The target was a stretch of a sensory box/GGDEF domain protein from an unclassified Synechococcus, possibly a single domain of it. Its binding site combined a helix near the N-terminus with the neighboring strands and loops, and the starting binder was a helical miniprotein of 91 residues. All structures and outcomes here were computed, so read each effect on binding as a prediction.

Target sequence: MADVSALMRSVLAGTDAHVYVKDSNFHFVYGNAAVARTLQTTPEQMIGKADVDFVDEQSAFPFREADQRVLATGKPEVLLTEIFVNGERLAFEDRKFPVQLPDGSEGVGGIAFLRRDQ

Starting binder: MEELTEEELEEVLRNVREAARILKRLAEKHFRLLEEGKLSPEEREEIEEELIHIQILIKAMEFFIEDPDKPEDYRAIARFAAELVRAAEEQ

The predicted pose of the binder on its target:
């Protein structure tokens, strides 16, 4: 129904949680407003890009390893991740999970929350 | 965050569980529509996008059911679940 689709878009766009989905090559197929702001891009500009297009390779490596494990095992993972943006460290509790993409292939989804630290 | 009463939490969890069931059935329907190959290009794109959203929200609800005291976004998920359940009852 049109109302359900609008509700889904609204809750995903309005949350502070960082929500994303990657395909089997770990290119983004979805990113919400929160993750796009953190990566200093837009949801539209994220599509087709990989982590290394937004963060350095050392920051991206743990993400790639976790994405590979989720695809290989088909099991969710919860992990602590970090990125550095403009010299600032941001830390997340990242919940990764398998997603079945519309073409039938496997992808990786994630819901990440900014950690309260200091 | 203010704690929900036990009765309020039970109602929220009931709605979240039902919403997850509704979304799982909707995802199954959407995958069948794609497999049948009878959608217009516009319909297909819309169904594909909804499948992405549906799977994320199912997982968000499952995470909430497993640990309802943890994520700060409970209110958004609870509100969405209640609205989805209400909409399904009207159909």
């Amino acid at each position: 129904m049109a109302d359900v689709s609008a509700l889904m878009r609204s809750v995903l766009a309005g949350t502070d949680a960082h929500v994303y989905v990657k395909d089997s090559n770990f290119h983004f197929v979805y990113g919400n407003a929160a993750v796009a702001r953190t990566l200093q891009t837009t949801p539209e500009q994220m599509i087709g890009k990989a982590d290394v297009d937004f963060v350095d390779e050392q920051s991206a490596f743990p993400f790639r390893e976790a994405d590979q494990r989720v695809l290989a095992t088909g099991k969710p993972e919860v992990l602590l991740t970090e990125i550095f943006v403009n010299g600032e460290r941001l830390a997340f509790e990242d919940r990764k999970f398998p997603v079945q993409l519309p073409d039938g292939s496997e992808g990786v989804g994630g819901i990440a929350f900014l950690r309260r630290d200091q | 965050m203010e704690e929900l009463t036990e009765e309020e939490l039970e109602e929220v969890l009931r709605n979240v569980r039902e919403a997850a069931r509704i979304l799982k059935r909707l995802a199954e329907k959407h995958f069948r529509l794609l497999e049948e190959g009878k959608l217009s290009p516009e319909e297909r794109e819309e169904i594909e996008e909804e499948l992405i959203h549906i799977q994320i929200l199912i997982k968000a609800m499952e995470f909430f059911i497993e640990d309802p005291d943890k994520p700060e976004d409970y209110r958004a998920i609870a509100r969405f679940a209640a609205e989805l359940v209400r909409a399904a009852e009207e159909q």

The starting design, the first lead, laid its second helix across the site. Binder H53, I54 and L57 met the target helix around M8, while binder I56 and F63 rested on the strands. The binder's third helix added F80, against target L7, M8 and V11.

Changing E to D at position 50 and K to S at position 70 was predicted to be neutral. The shorter acid kept the hydrogen bond to target S5 and the contact with M8. S70 gave up a salt bridge to target E93 but also removed a positive charge near R95, effects that may have offset each other.

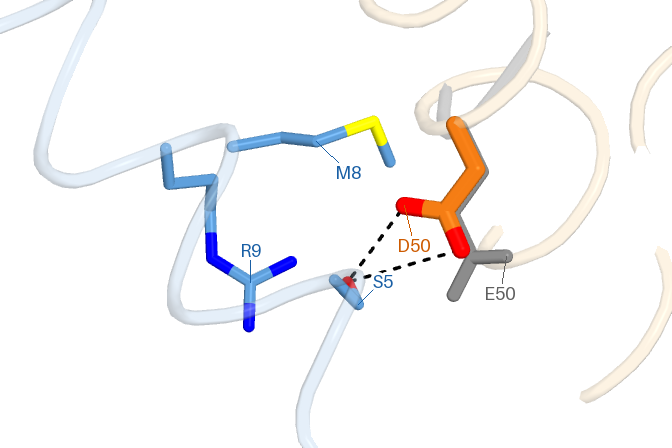
E to D at position 50 beside target S5, M8 and R9, with the old side chain gray, the new one orange and target residues blue. In every panel, a dashed line is a polar contact in that particular model; the text counts only contacts that most of the models share.

A to R at position 60, in the second helix, left predicted binding about the same. Alanine had only grazed target I111, whereas arginine lay against I111 and F113. Perhaps the cost of placing a charge beside hydrophobic residues canceled the extra packing.

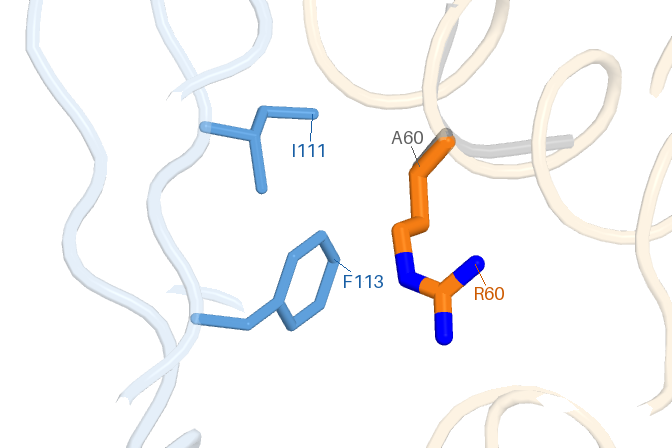
A to R at position 60, with target I111 and F113.

Q to Y at position 55 with E to K at position 72 made a far poorer predicted binder. Tyrosine still touched target V99 and Q100 but lost glutamine's hydrogen bond to the Q100 backbone, and K72 brought a like charge near target R116. Binder I56 and L57 also lost contact with target I111 and V11, respectively. Ring bulk or repulsion could have unsettled the interface.

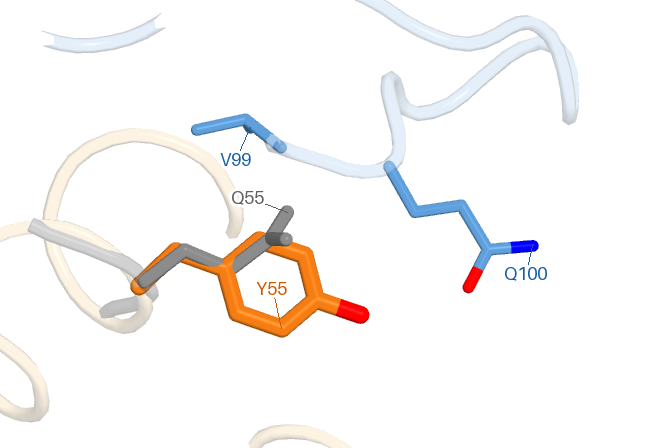
Q to Y at position 55, with target V99 and Q100.

The variant with L to E at position 34 and E to D at position 49 was predicted to bind worse. Leucine in the first helix had packed against target P102, which glutamate hardly reached. D49 gained a salt bridge to target R9, but the pair still lost out, possibly because an acid was a poor neighbor for the nonpolar proline ring.

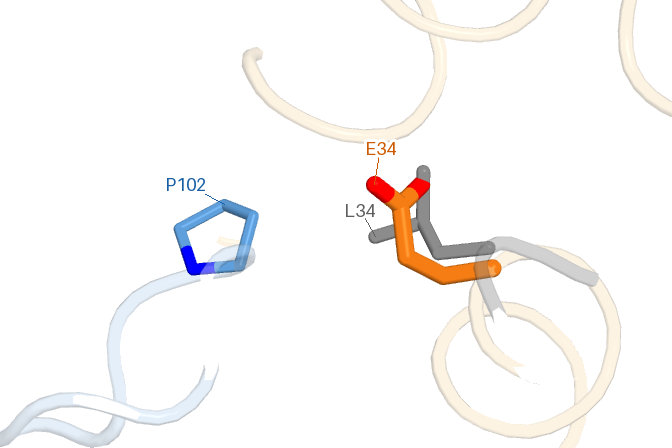
L to E at position 34, with target P102.

Trimming L to A at position 51 was neutral in the prediction. This second-helix leucine had merely brushed target P102, so little was lost when alanine made no stable contact.

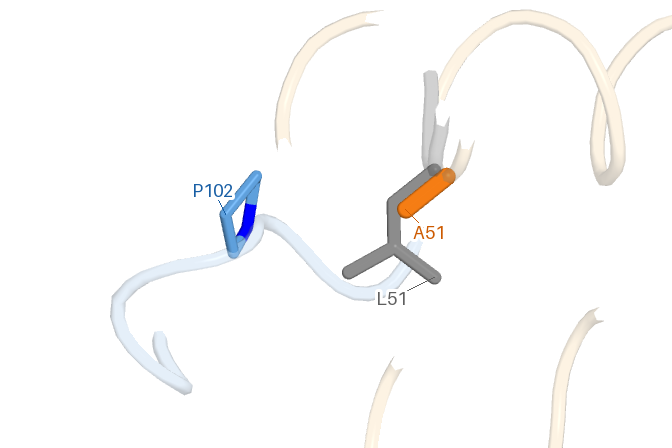
L to A at position 51, with target P102.

I to F at position 56, together with A to E at position 60, was predicted to be strongly deleterious. Isoleucine had sat among target V19, V21, Y30 and I111, with A60 just beside I111. The variant could not be placed reliably, so no new contacts explained the result. The ring may have fitted badly, or the acid may have been unwelcome on that hydrophobic surface.

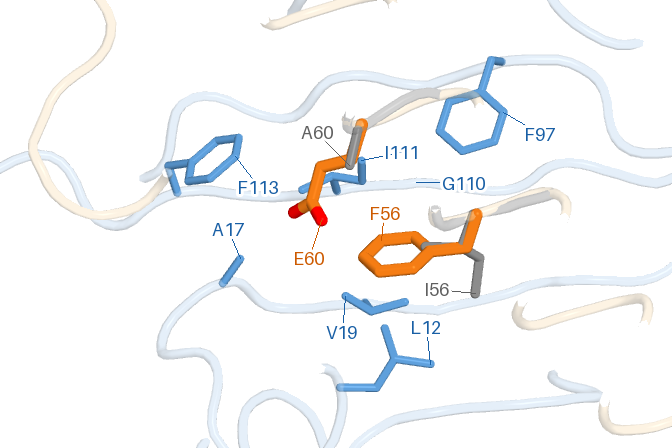
I to F at position 56 and A to E at position 60, with target L12, A17, V19, F97, G110, I111 and F113.

Predicted binding hardly moved with E to R at position 49 and F to W at position 63. Position 49 went from a faint contact with target R9 to nothing consistent, while binder E46 gained a hydrogen bond to target S5. Tryptophan covered the same target R95, F97 and I111 as phenylalanine, suggesting room for either ring.

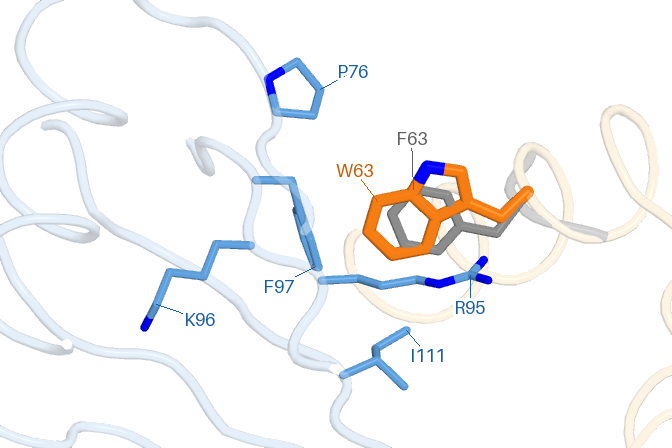
F to W at position 63, with target P76, R95, K96, F97 and I111.

L to D at position 57 gave a poorer predicted binder. Leucine had nestled against M8, V11 and L12 on the target helix, and aspartate kept only V11. Binder E50 and H53 also lost M8, although L23 picked it up. This greasy patch apparently suited a nonpolar side chain better than a short, charged one.

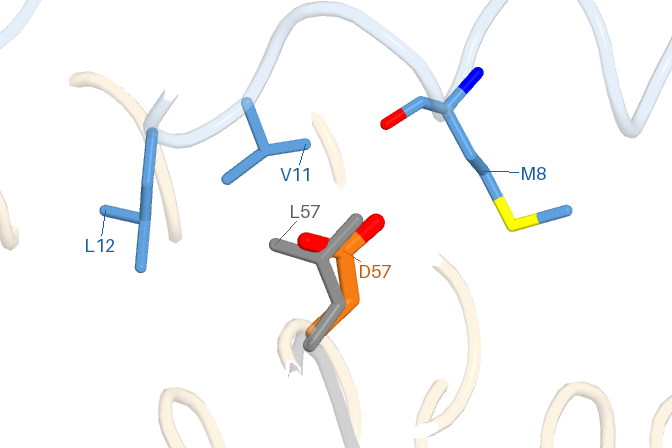
L to D at position 57, with target M8, V11 and L12.

L to M at position 23 and F to H at position 31, both in the first helix, were jointly predicted to be neutral. Methionine packed against target M8, which leucine had scarcely reached, while histidine let go of target Q100. Contacts with target P102, S5 and Y30 slipped elsewhere, with no evident net cost.

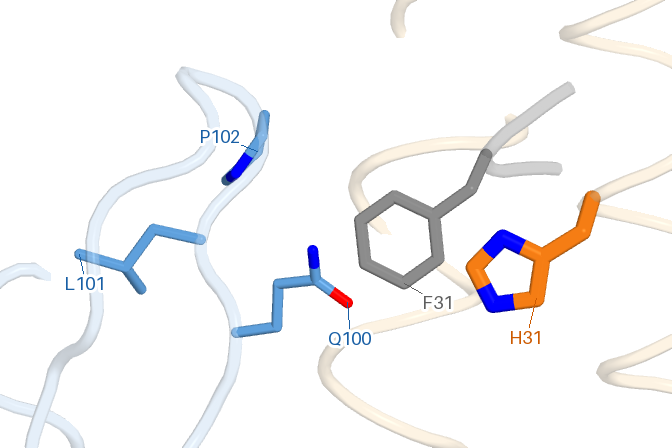
F to H at position 31, with target Q100, L101 and P102.

With I to D at position 56 and D to L at position 73, the design was predicted to bind far worse. D56 touched target V21 and F97 and hydrogen-bonded to the G110 backbone, but lost V19, Y30 and I111. L73, in the third helix, traded glancing contacts for packing on target E93. Burying an acid in a hydrophobic hollow probably cost more than the hydrogen bond returned, though neither change was tested alone.

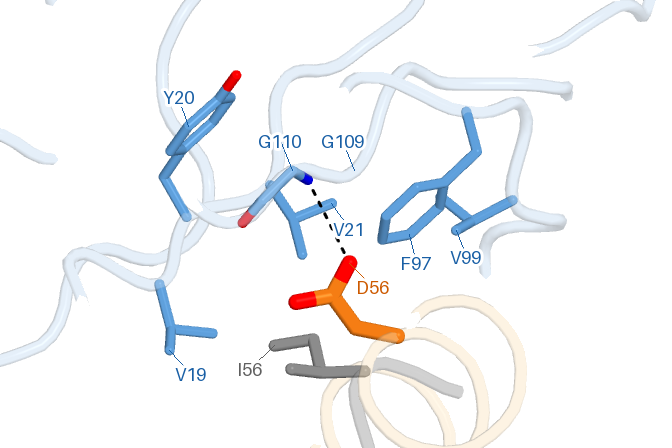
I to D at position 56, with target V19, Y20, V21, F97, V99, G109 and G110.

Combining E to I at position 50 with L to Q at position 57 was strongly deleterious in the model. I50 could not hydrogen-bond to target S5 and lost M8, while Q57 kept M8 but lost V11 and L12. Contacts with target Y30 and I111 also disappeared. Each spot seemed to have received unsuitable chemistry: nonpolar beside a hydroxyl, and polar on a hydrophobic patch.

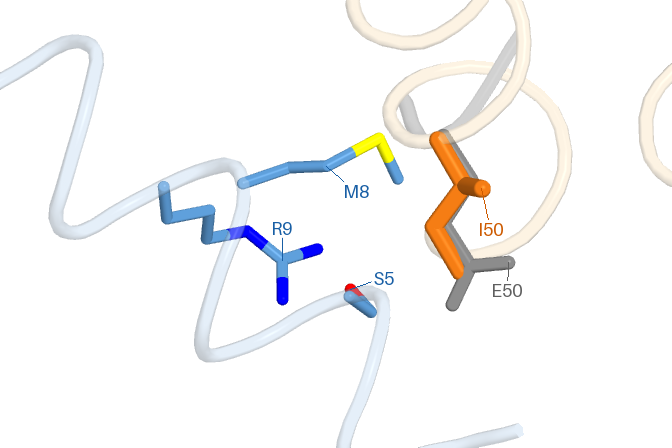
E to I at position 50, with target S5, M8 and R9.

Q to G at position 55 plus E to T at position 83 had a neutral predicted effect. Glycine dropped the contacts with target V99 and Q100, hydrogen bond included, and only skimmed F97. T83 stayed on target L7, and binder F31 gained P102. The missing hydrogen bond was therefore unlikely to explain the earlier Y55 variant by itself.

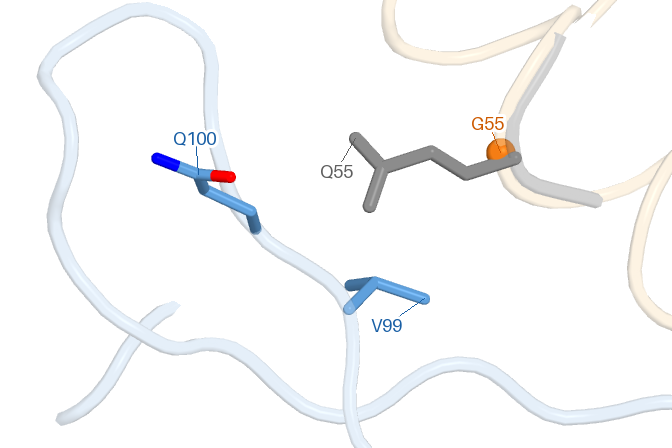
Q to G at position 55, with target V99 and Q100.

E to K at position 83 and Q to R at position 91 were likewise predicted to be neutral. Lysine leaned on target L7 as glutamate had, presumably through its carbon chain, so charge seemed unimportant there. The binder's terminal residue held no lasting contact in either form.

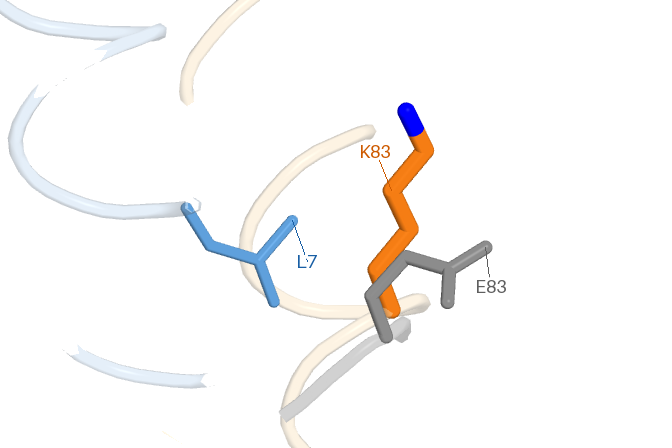
E to K at position 83, with target L7.

F to S at position 31 was predicted to be beneficial, and this variant became the current lead. Serine abandoned the ring's contact with target Q100, and the binder also lost packing at P102 and Y30. At the other end of the site, binder F63 reached target P76 and D73 formed a salt bridge with R115, although K70 also neared that positive charge. A small side chain may have let the binder settle differently. Histidine had also lost Q100 without a gain, so that loss alone was no explanation.

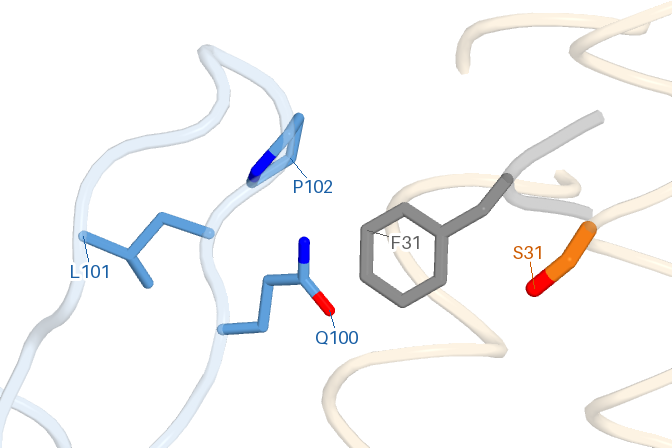
F to S at position 31, with target Q100, L101 and P102.

On this S31 background, I to R at position 56 and D to Y at position 67 produced a far poorer predicted binder. No trustworthy binding arrangement emerged, leaving the cause uncertain. Arginine put a charge where isoleucine had met the hydrophobic strands, and tyrosine removed a binder loop's salt bridge to target R95.

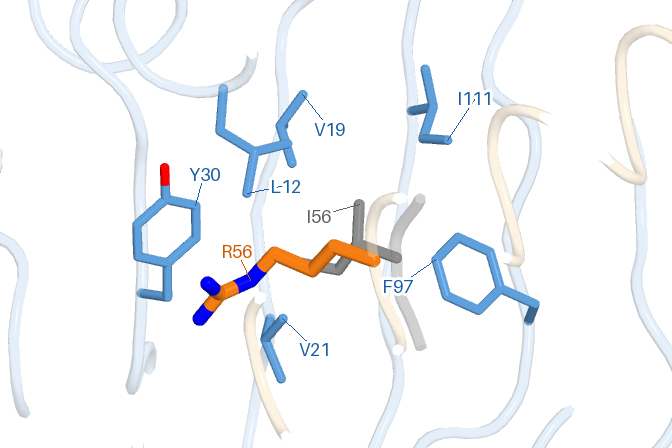
I to R at position 56, with the variant overlaid on the earlier design's pose, and target L12, V19, V21, Y30, F97 and I111.

H to L at position 53 with I to W at position 56 was predicted to bind better than the current lead, and replaced it. Leucine kept histidine's contacts with target M8 and L12 and added Y30. Tryptophan gave up Y30, kept V19, V21 and I111, and reached L12, F97, G109 and G110. It also made backbone hydrogen bonds with target Y20 and G110. Nearby, binder E49 gained a salt bridge to target R9, while Q55 lost its hydrogen bond. The indole plausibly filled the hollow while offering an NH that phenylalanine lacked, but the credit belonged to the pair.

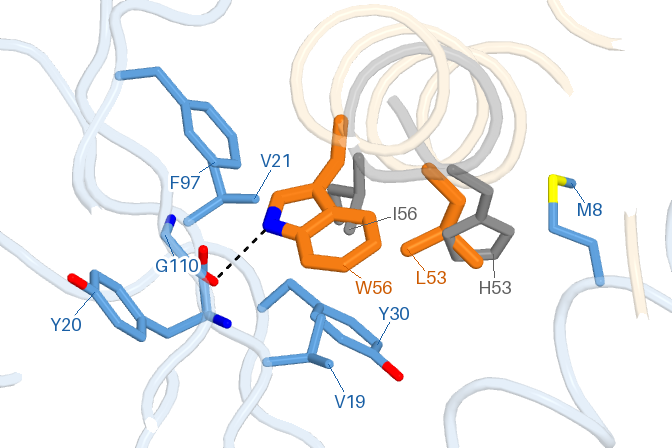
I to W at position 56 and H to L at position 53, with target M8, V19, Y20, V21, Y30, F97 and G110.

That design was the overall best, carrying S31, L53 and W56. It was a far better predicted binder than the start, with a confidently modeled interface.

Final binder: MEELTEEELEEVLRNVREAARILKRLAEKHSRLLEEGKLSPEEREEIEEELILIQWLIKAMEFFIEDPDKPEDYRAIARFAAELVRAAEEQ

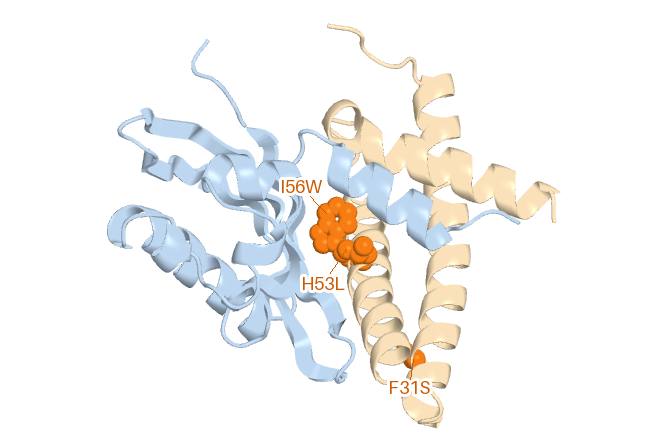
The final complex, with the target pale blue, the binder pale orange and side chains that differ from the start as orange spheres.

Overall, the predictions favored a hydrophobic core on the binder's second helix: W56 against the target strands, paired with L53, and L57 on target M8 and L12. Binder F80 covered more of the target helix throughout, though it was never varied. Around that core, they favored a small serine at 31, and accepted either acid at 50 beside target S5 and either F or W at 63. Positions 51 and 83 looked forgiving.

The main things to avoid were charge at 56 and polar or charged residues at 57. F56 with E60, Y55 with K72, and E34 with D49 were also disfavored. Apart from D57, all of these came from paired changes, so the blame on any single residue remained an inference.